# Redesigning a minibinder for a bacterial nucleotidyl transferase domain

A tryptophan stands out at this site, sharing a helix with a phenylalanine beside a hydrophobic strand and acidic loops. The target is a bacterial polymerase nucleotidyl transferase domain-containing protein, and the binder is a 76-residue design with two helices. All structures and outcomes here are computed, with binding judged from modelled interfaces rather than measured.

Target sequence: MVEGVLTMQEKELKIIERFKNLVSQKVKIYELRIFGSRVRGNATEESDLDVFLVVYRLDHSTEKYISDCAWEAGFPEDIIIIPVTISLDTLRNSPIRESVFIKNVYREGIAV

Starting binder: MEERVRRFKRRLIDIAERKSAIMIDKIIRLIEAMERASSSDSSSDDIELLFILLELFIQRVETYMNYLRKAEEALQ

The two are predicted to dock like this:
């Protein structure tokens, strides 16, 4: 069995899987999607990796922990992960649900 | 290692400036749309959306600050 032959997309997916696994150790995730330039195909090596994250409870400590996980997963691979995190309640019950941002994340984004 | 960390830090600053500018532009456009509407009836949803966008902006800034701190630690 040949392992370790990774494409850029496969590498990015592995990094985000690690990020998701780290977050999940302390935070219950409803949904995670990759979006932005890396999904649209116009990313460079220098581009950040945009991640949309929906969690059940969100506060400052949770935001800090998610940020720490993003550093841990991304830095060894020379990738800057930028999480954008909202609560499930905000996604469902606030005006952001009708925003162009949210519509694009769900239209273009890749569920992980 | 030291040069790799310095390059990572430069990339982070560049991304932070660009992404912050984009988010600020979205906030300004929302404020301008609210002013054009000149209606207090639409204000509750627009105000709530503005606060959510500001919270997301703050979240992003805190992420950048955390990353800069970790990069500085790695240089020591």
């Amino acid at each position: 069995m040949v392992e370790g032959v990774l494409t850029m997309q496969e590498k990015e997916l592995k990094i985000i899987e690690r990020f998701k696994n780290l977050v999940s150790q302390k935070v219950k995730i409803y949904e995670l999607r990759i979006f932005g330039s890396r999904v649209r195909g116009n990313a460079t090596e220098e581009s950040d990796l945009d991640v949309f994250l929906v969690v059940y409870r969100l506060d400052h400590s949770t935001e800090k922990y998610i940020s720490d996980c993003a550093w841990e997963a991304g830095f060894p691979e020379d990738i800057i992960i930028i999480p954008v995190t909202i609560s499930l309640d905000t996604l469902r019950n606030s005006p952001i649900r009708e925003s162009v941002f949210i519509k694009n994340v769900y239209r273009e984004g890749i569920a992980v | 290692m030291e040069e790799r960390v310095r390059r990572f830090k430069r990339r982070l600053i560049d991304i932070a400036e660009r992404k912050s500018a984009i988010m600020i532009d979205k906030i300004i456009r929302l404020i301008e749309a609210m002013e054009r509407a000149s209606s207090s009836d639409s204000s509750s949803d627009d105000i709530e959306l503005l606060f959510i966008l500001l919270e997301l902006f703050i979240q992003r800034v805190e992420t950048y600050m955390n990353y800069l701190r970790k990069a500085e630690e790695a240089l020591q």

Each variant makes one or more changes to the binder and is compared with the running best, initially the starting design.

1. Q: What does F8Y+D14A+I24R do in the first helix? A: This variant is a poorer predicted binder. Binder Tyr8 keeps the old phenylalanine's packing on target Trp71, Phe75, Asp78 and Ile80 but loses Ile79. Binder positions 14 and 24 have no steady target contact before or after, and the drop cannot be assigned to any one change.

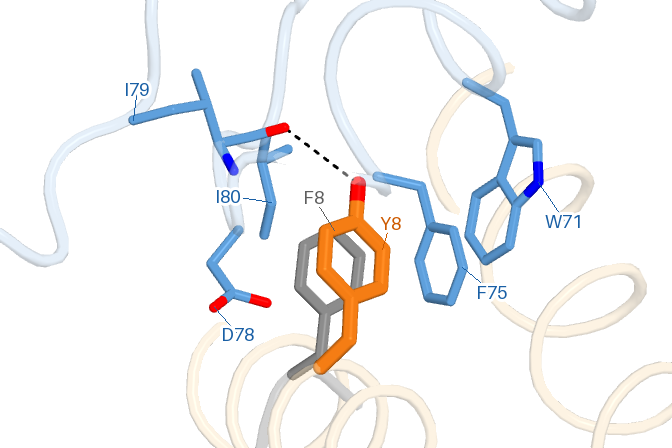
F8Y beside target Trp71, Phe75, Asp78, Ile79 and Ile80, with the old side chain gray, the new one orange and target residues blue. Throughout, dashed lines are the polar contacts of just the one model drawn; some don't hold up in repeat predictions, and the text doesn't count them.

2. Q: How does E48K+I52Q+Y67D fare in the second helix? A: Predicted binding is about the same, so the starting design stays. Binder Lys48 still rests on target Pro95, while binder Gln52 trades packing on target Thr90 for hydrogen bonds to Ser94 and the Ile96 backbone. At binder position 67, aspartate keeps target Trp71 but gives up Ala70, Ile80 and a backbone hydrogen bond to Ile81. Gains and losses may cancel.

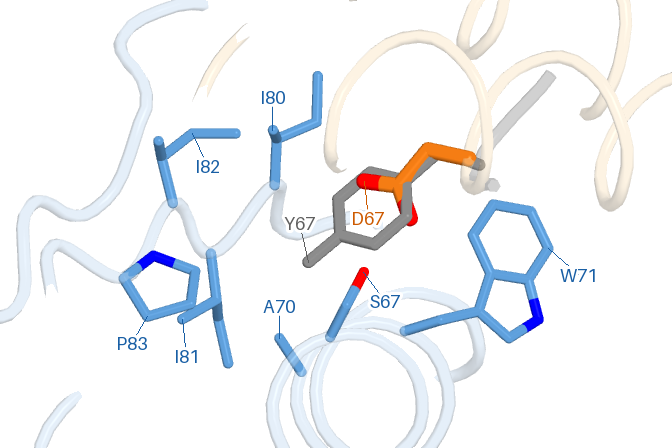
Y67D with target Ala70, Trp71 and the strand from Ile80 to Pro83.

3. Q: What happens with Y64H? A: The predicted effect is negative. Binder Tyr64 packs on target Ile82, whereas histidine finds no steady partner. The smaller, more polar ring probably covers this hydrophobic strand residue less well.

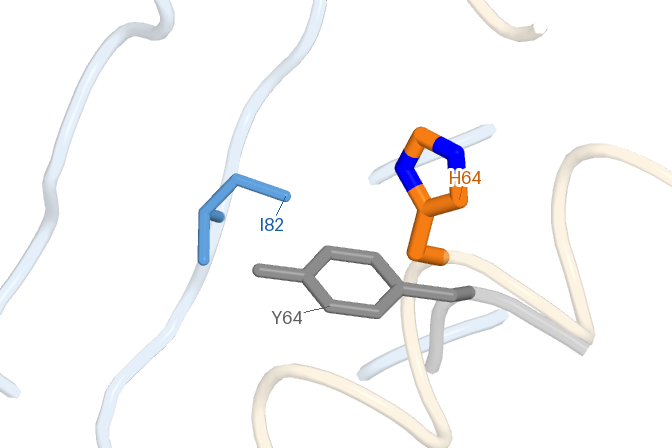
Y64H next to target Ile82.

4. Q: And R4I, near the start of the first helix? A: It is predicted to diminish binding. Binder Arg4 hydrogen-bonds to the backbone of target Phe75 and Pro76. Isoleucine packs on Phe75 but its side chain cannot donate hydrogen bonds, suggesting that this helix end suits a long polar residue.

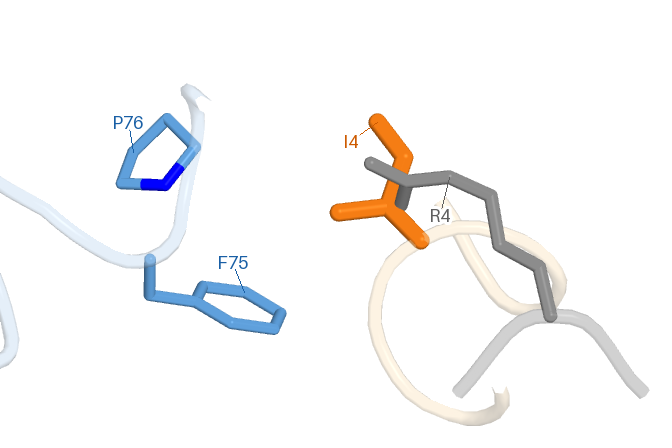
R4I near target Phe75 and Pro76, with the old binder laid onto the new pose.

5. Q: What comes of Q59L+E62S+K70R? A: The set is computed to be unfavorable. Binder Gln59 packs on target Thr85 and hydrogen-bonds to its backbone, while leucine only leans on target Glu63. Binder Ser62 removes a like-charge approach to Glu63, and binder Arg70 keeps target Asp68 and Trp71 while adding a salt bridge to Glu72. Those two changes look helpful, so losing Thr85 is the likeliest cost, though it is not tested alone.

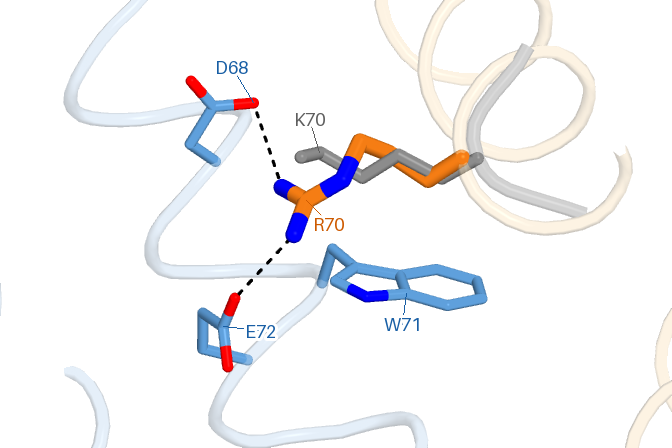
K70R with target Asp68, Trp71 and Glu72.

6. Q: What is the effect of K9L? A: The variant is a better predicted binder and becomes the running best. Neither residue at binder position 9 touches the target steadily, so direct contacts do not explain it. Elsewhere, binder Gln59 gains a hydrogen bond to target Glu63, while binder Val5 and Phe8 lose some packing. Leucine may stabilize the helix or subtly shift its seating.

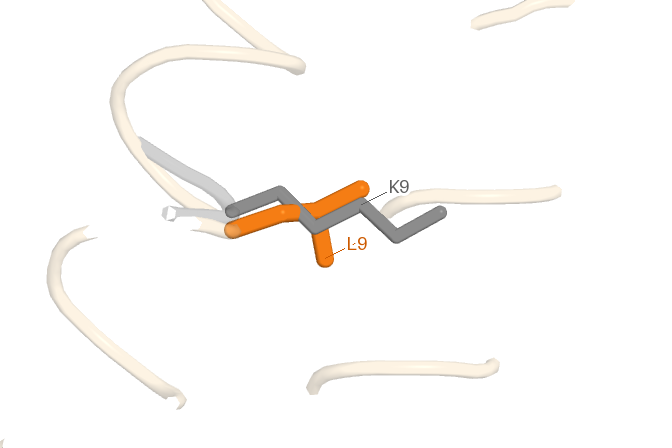
K9L, with no target residue close enough to be drawn.

7. Q: With Leu9 carried forward, how does L12K+D45I+E48W do? A: It is predicted to diminish binding. Binder Lys12 swaps leucine's packing on target Ile80 for a salt bridge with Asp78. Binder Ile45 and Trp48 keep their predecessors' contacts around target Pro95, and binder Arg4 loses its backbone hydrogen bonds. Less hydrophobic cover on Ile80 is one plausible cause among several.

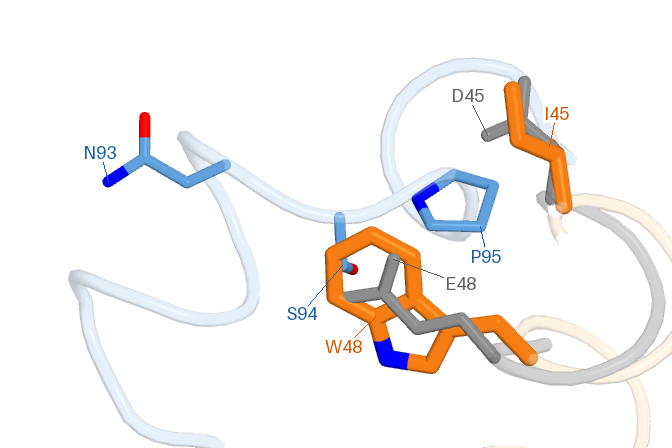
E48W and D45I by target Asn93, Ser94 and Pro95.

8. Q: Where does F8H+R11M+R18H lead? A: The predicted effect is neutral, and the changes are not kept. Binder His8 leaves target Trp71 and Ile80, stays on Phe75 and hydrogen-bonds to Asp78. Binder Met11 merely grazes target Glu46, dropping arginine's backbone hydrogen bonds but also its closeness to the like-charged target Arg38. Binder position 18 loses a faint touch on target Asp48. New packing by binder Leu9 and Leu12 on the target's aromatic pair may compensate.

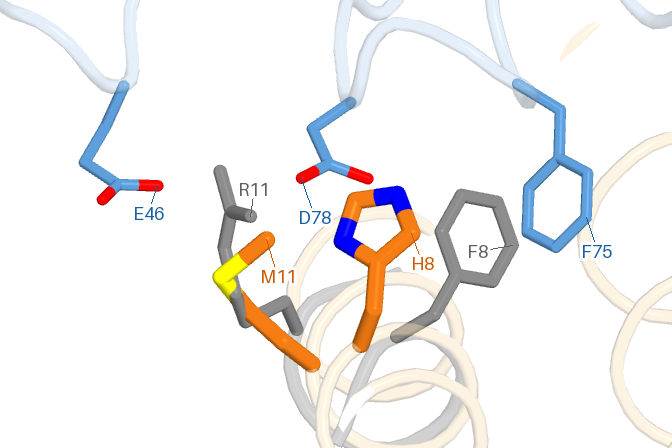
R11M and F8H with target Glu46, Phe75 and Asp78, the old binder laid onto the new pose.

9. Q: What about A16K? A: This is a far poorer predicted binder. Binder position 16 has no steady target contact either way, and the modest shifts nearby do not account for so large a drop. A long, charged side chain may disturb the binder's own helix packing.

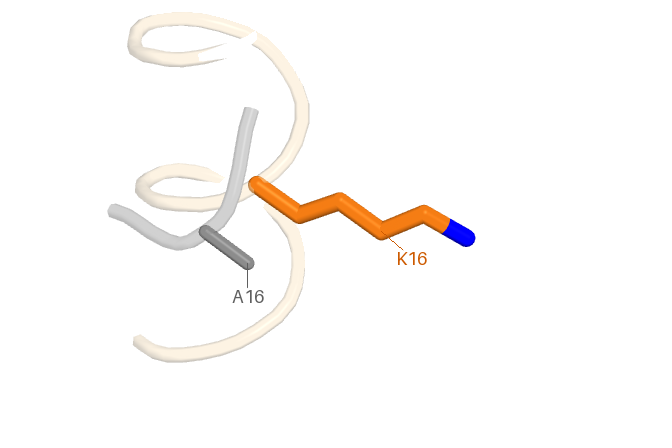
A16K with the old binder laid onto the new pose and no target residue close enough to be drawn.

10. Q: How does R11Y compare? A: It is computed to be unfavorable. Binder Arg11 hydrogen-bonds to the backbone of target Glu45 and Asp78 and packs on Glu46 and Ile80. Tyrosine engages only Glu46, through packing and a backbone hydrogen bond. Since methionine was tolerated in variant 8, albeit with other changes, the rigid ring may matter more than the missing charge.

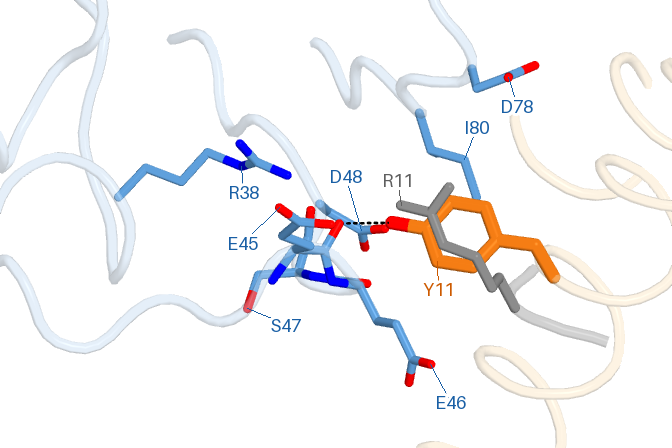
R11Y among target Arg38, Glu45, Glu46, Asp48, Asp78 and Ile80.

11. Q: What does E48R+Q59M+A71Q bring? A: The predicted effect is strongly negative. Binder Arg48 adds a hydrogen bond to the backbone of target Asn93, and binder Gln71 packs on target Trp71, which alanine only brushed. Binder Met59 still rests on target Glu63 but loses glutamine's hydrogen bond to it and all contact with Thr85. The echo of variant 5 points to position 59 without isolating it.

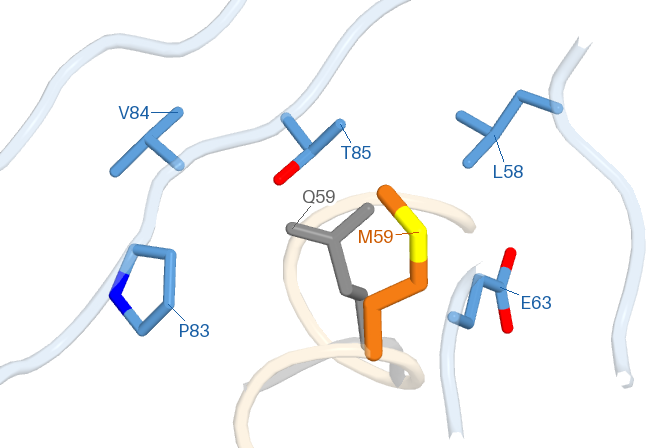
Q59M with target Glu63, Pro83, Val84 and Thr85.

12. Q: What happens with K70H? A: Predicted binding hardly moves, and lysine stays. Binder His70 replaces the salt bridge to target Asp68 with a hydrogen bond and still packs on target Trp71. Either kind of polar link seems to serve.

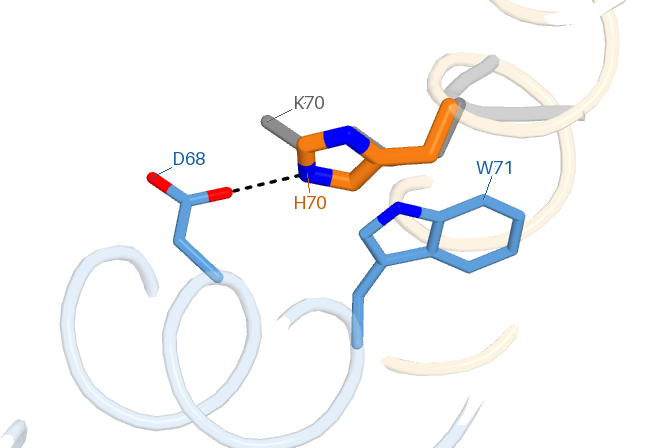
K70H beside target Asp68 and Trp71.

13. Q: And I15A? A: The variant is a poorer predicted binder. Binder Ile15 packs on target Asp48 and Ile80, but alanine only skims Asp48. A lone methyl group is probably too short to cover the strand.

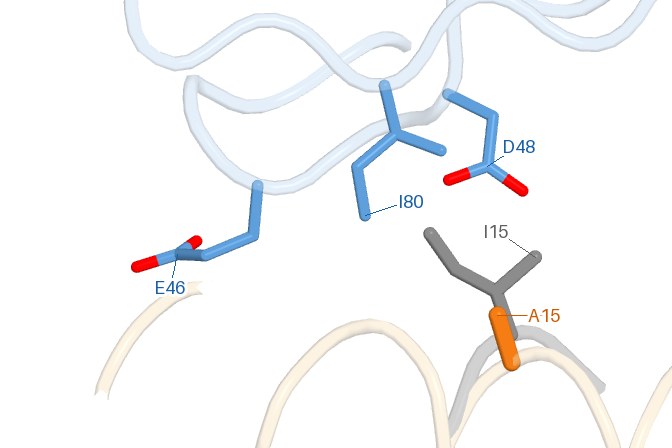
I15A near target Glu46, Asp48 and Ile80.

14. Q: How does V5K+L49I+E62K fare? A: It is predicted to boost binding, and all three changes join the running best. Where binder Val5 only grazed target Phe75, lysine packs on it, hydrogen-bonds to its backbone and forms a salt bridge with Asp78. Binder Arg4 gives up its own backbone bonds there. Binder Lys62 turns a like-charge approach to target Glu63 into a salt bridge, and binder Ile49 keeps leucine's packing on target Pro95 and Ile96. Binder Leu9 now rests on target Trp71 and Phe75. Better charge matching is a reasonable inference, but the credit belongs to the set.

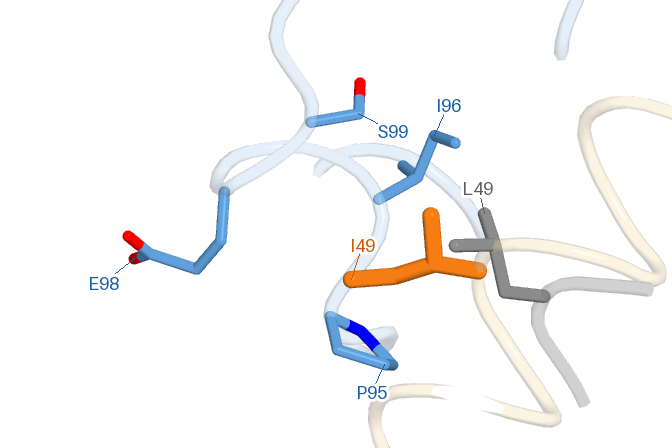
L49I with target Pro95, Ile96, Glu98 and Ser99.

15. Q: On this new background, what does M34V do? A: Predicted binding is essentially unchanged, and methionine stays. Neither side chain at binder position 34 makes steady contact with the target.

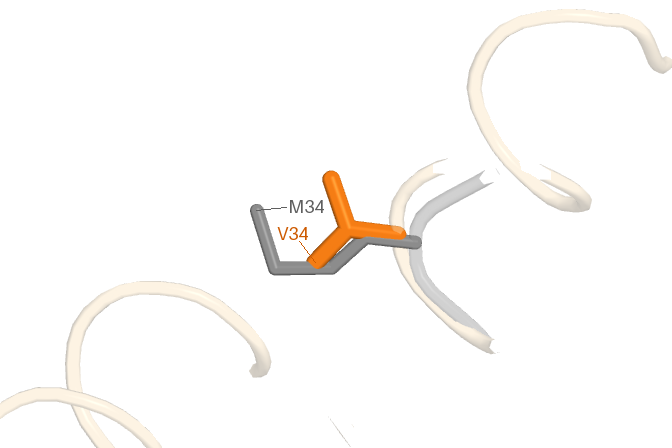
M34V, with no target residue close enough to be drawn.

16. Q: What comes of A74L, near the binder's end? A: The predicted effect is negligible, so alanine remains. Binder Leu74 reaches target Phe75, which alanine does not, but binder Leu9 slips off target Trp71. One hydrophobic contact may simply replace another.

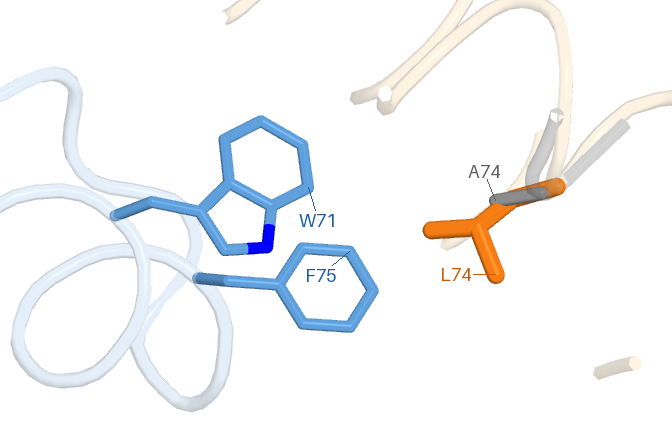
A74L by target Trp71 and Phe75.

17. Q: How does T63V compare? A: It is computed to be neutral and is not kept. Binder Thr63 lightly touches target Ser67, Ile82 and Pro83, while valine packs on Pro83. The two side chains have similar shapes, and the hydroxyl seems dispensable.

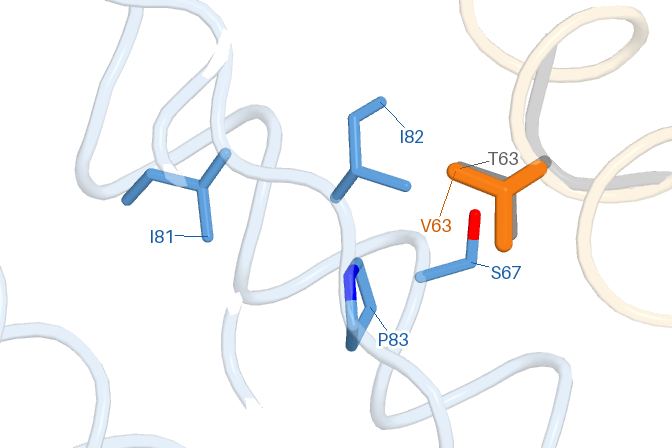
T63V with target Ser67, Ile81, Ile82 and Pro83.

18. Q: What about S39A? A: The variant is an equivalent predicted binder, and serine stays. Binder position 39 has no steady target contact in either form. Binder Arg11 loses its salt bridge to target Glu46 at no evident cost.

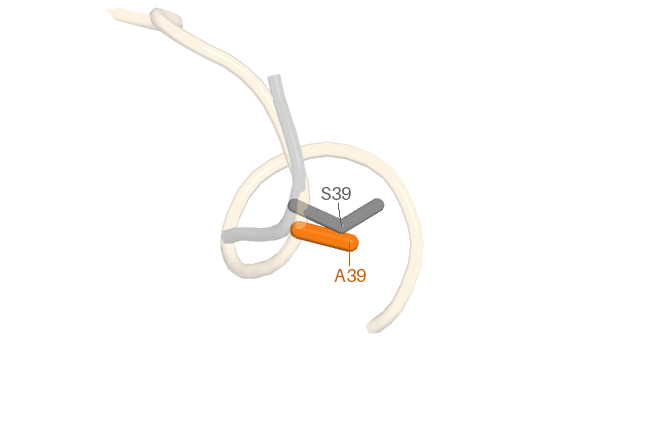
S39A, with no target residue close enough to be drawn.

19. Q: What does F8Y do alone? A: Predicted binding stays about level, and phenylalanine is retained. Binder Tyr8 keeps target Phe75 and Asp78 but loses Ile80. This hints that the other changes contributed to the drop in variant 1, although the background now differs.

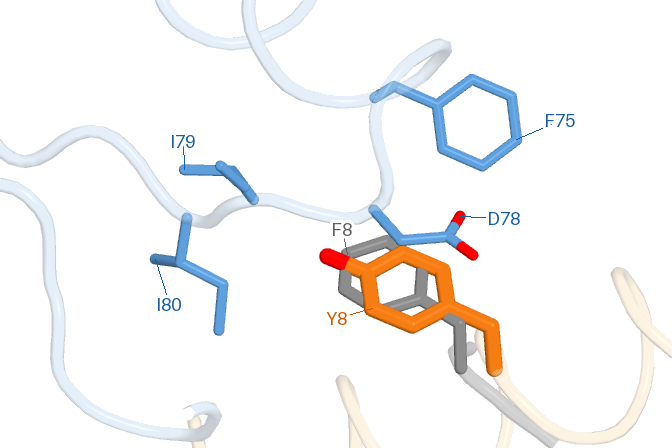
F8Y with target Phe75, Asp78, Ile79 and Ile80.

The overall best is variant 14, which carries V5K+K9L+L49I+E62K. It is a far better predicted binder than the start, and its interface is modelled with confidence.

Final binder: MEERKRRFLRRLIDIAERKSAIMIDKIIRLIEAMERASSSDSSSDDIEILFILLELFIQRVKTYMNYLRKAEEALQ

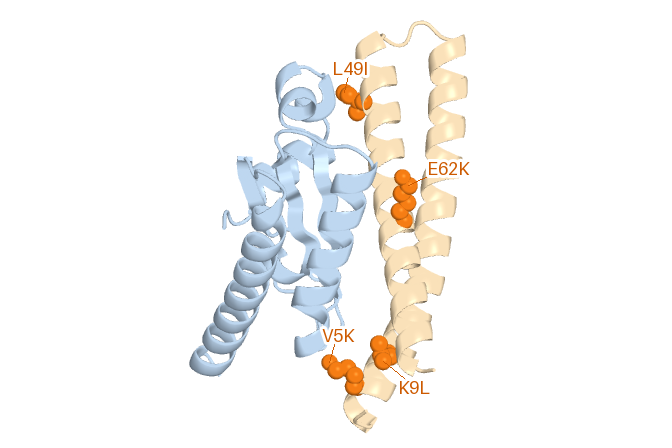
The final complex, with the target pale blue, the binder pale orange and side chains that differ from the start as orange spheres.

For this target, the predictions favor hydrophobic cover over Trp71, Phe75, Ile80 and Ile82. Binder Phe8, Leu9, Leu12, Ile15, Tyr64 and Tyr67 supply it, with the clearest evidence for bulk at 15 and 64 and some latitude at 8 and 67. Binder Ile49, Ile52, Leu53 and Leu56 cover a second patch around target Val84, Ile86, Pro95 and Ile96, though that patch is less well tested.

Around these patches, the predictions favor long polar side chains. Binder Arg4 and Lys5 pair with target Asp78, binder Arg11 with target Glu46, and binder Lys62 with target Glu63. Binder position 70 can meet target Asp68 with lysine or histidine, and binder Gln59 offers a hydrogen bond to the backbone of target Thr85.

In the binder, the predictions argue against shrinking positions 15 or 64, isoleucine at 4, tyrosine at 11 and especially lysine at 16, even though it makes no steady target contact. Hydrophobic replacements at 59 and a charge at 12 also look risky, though both appear only alongside other changes.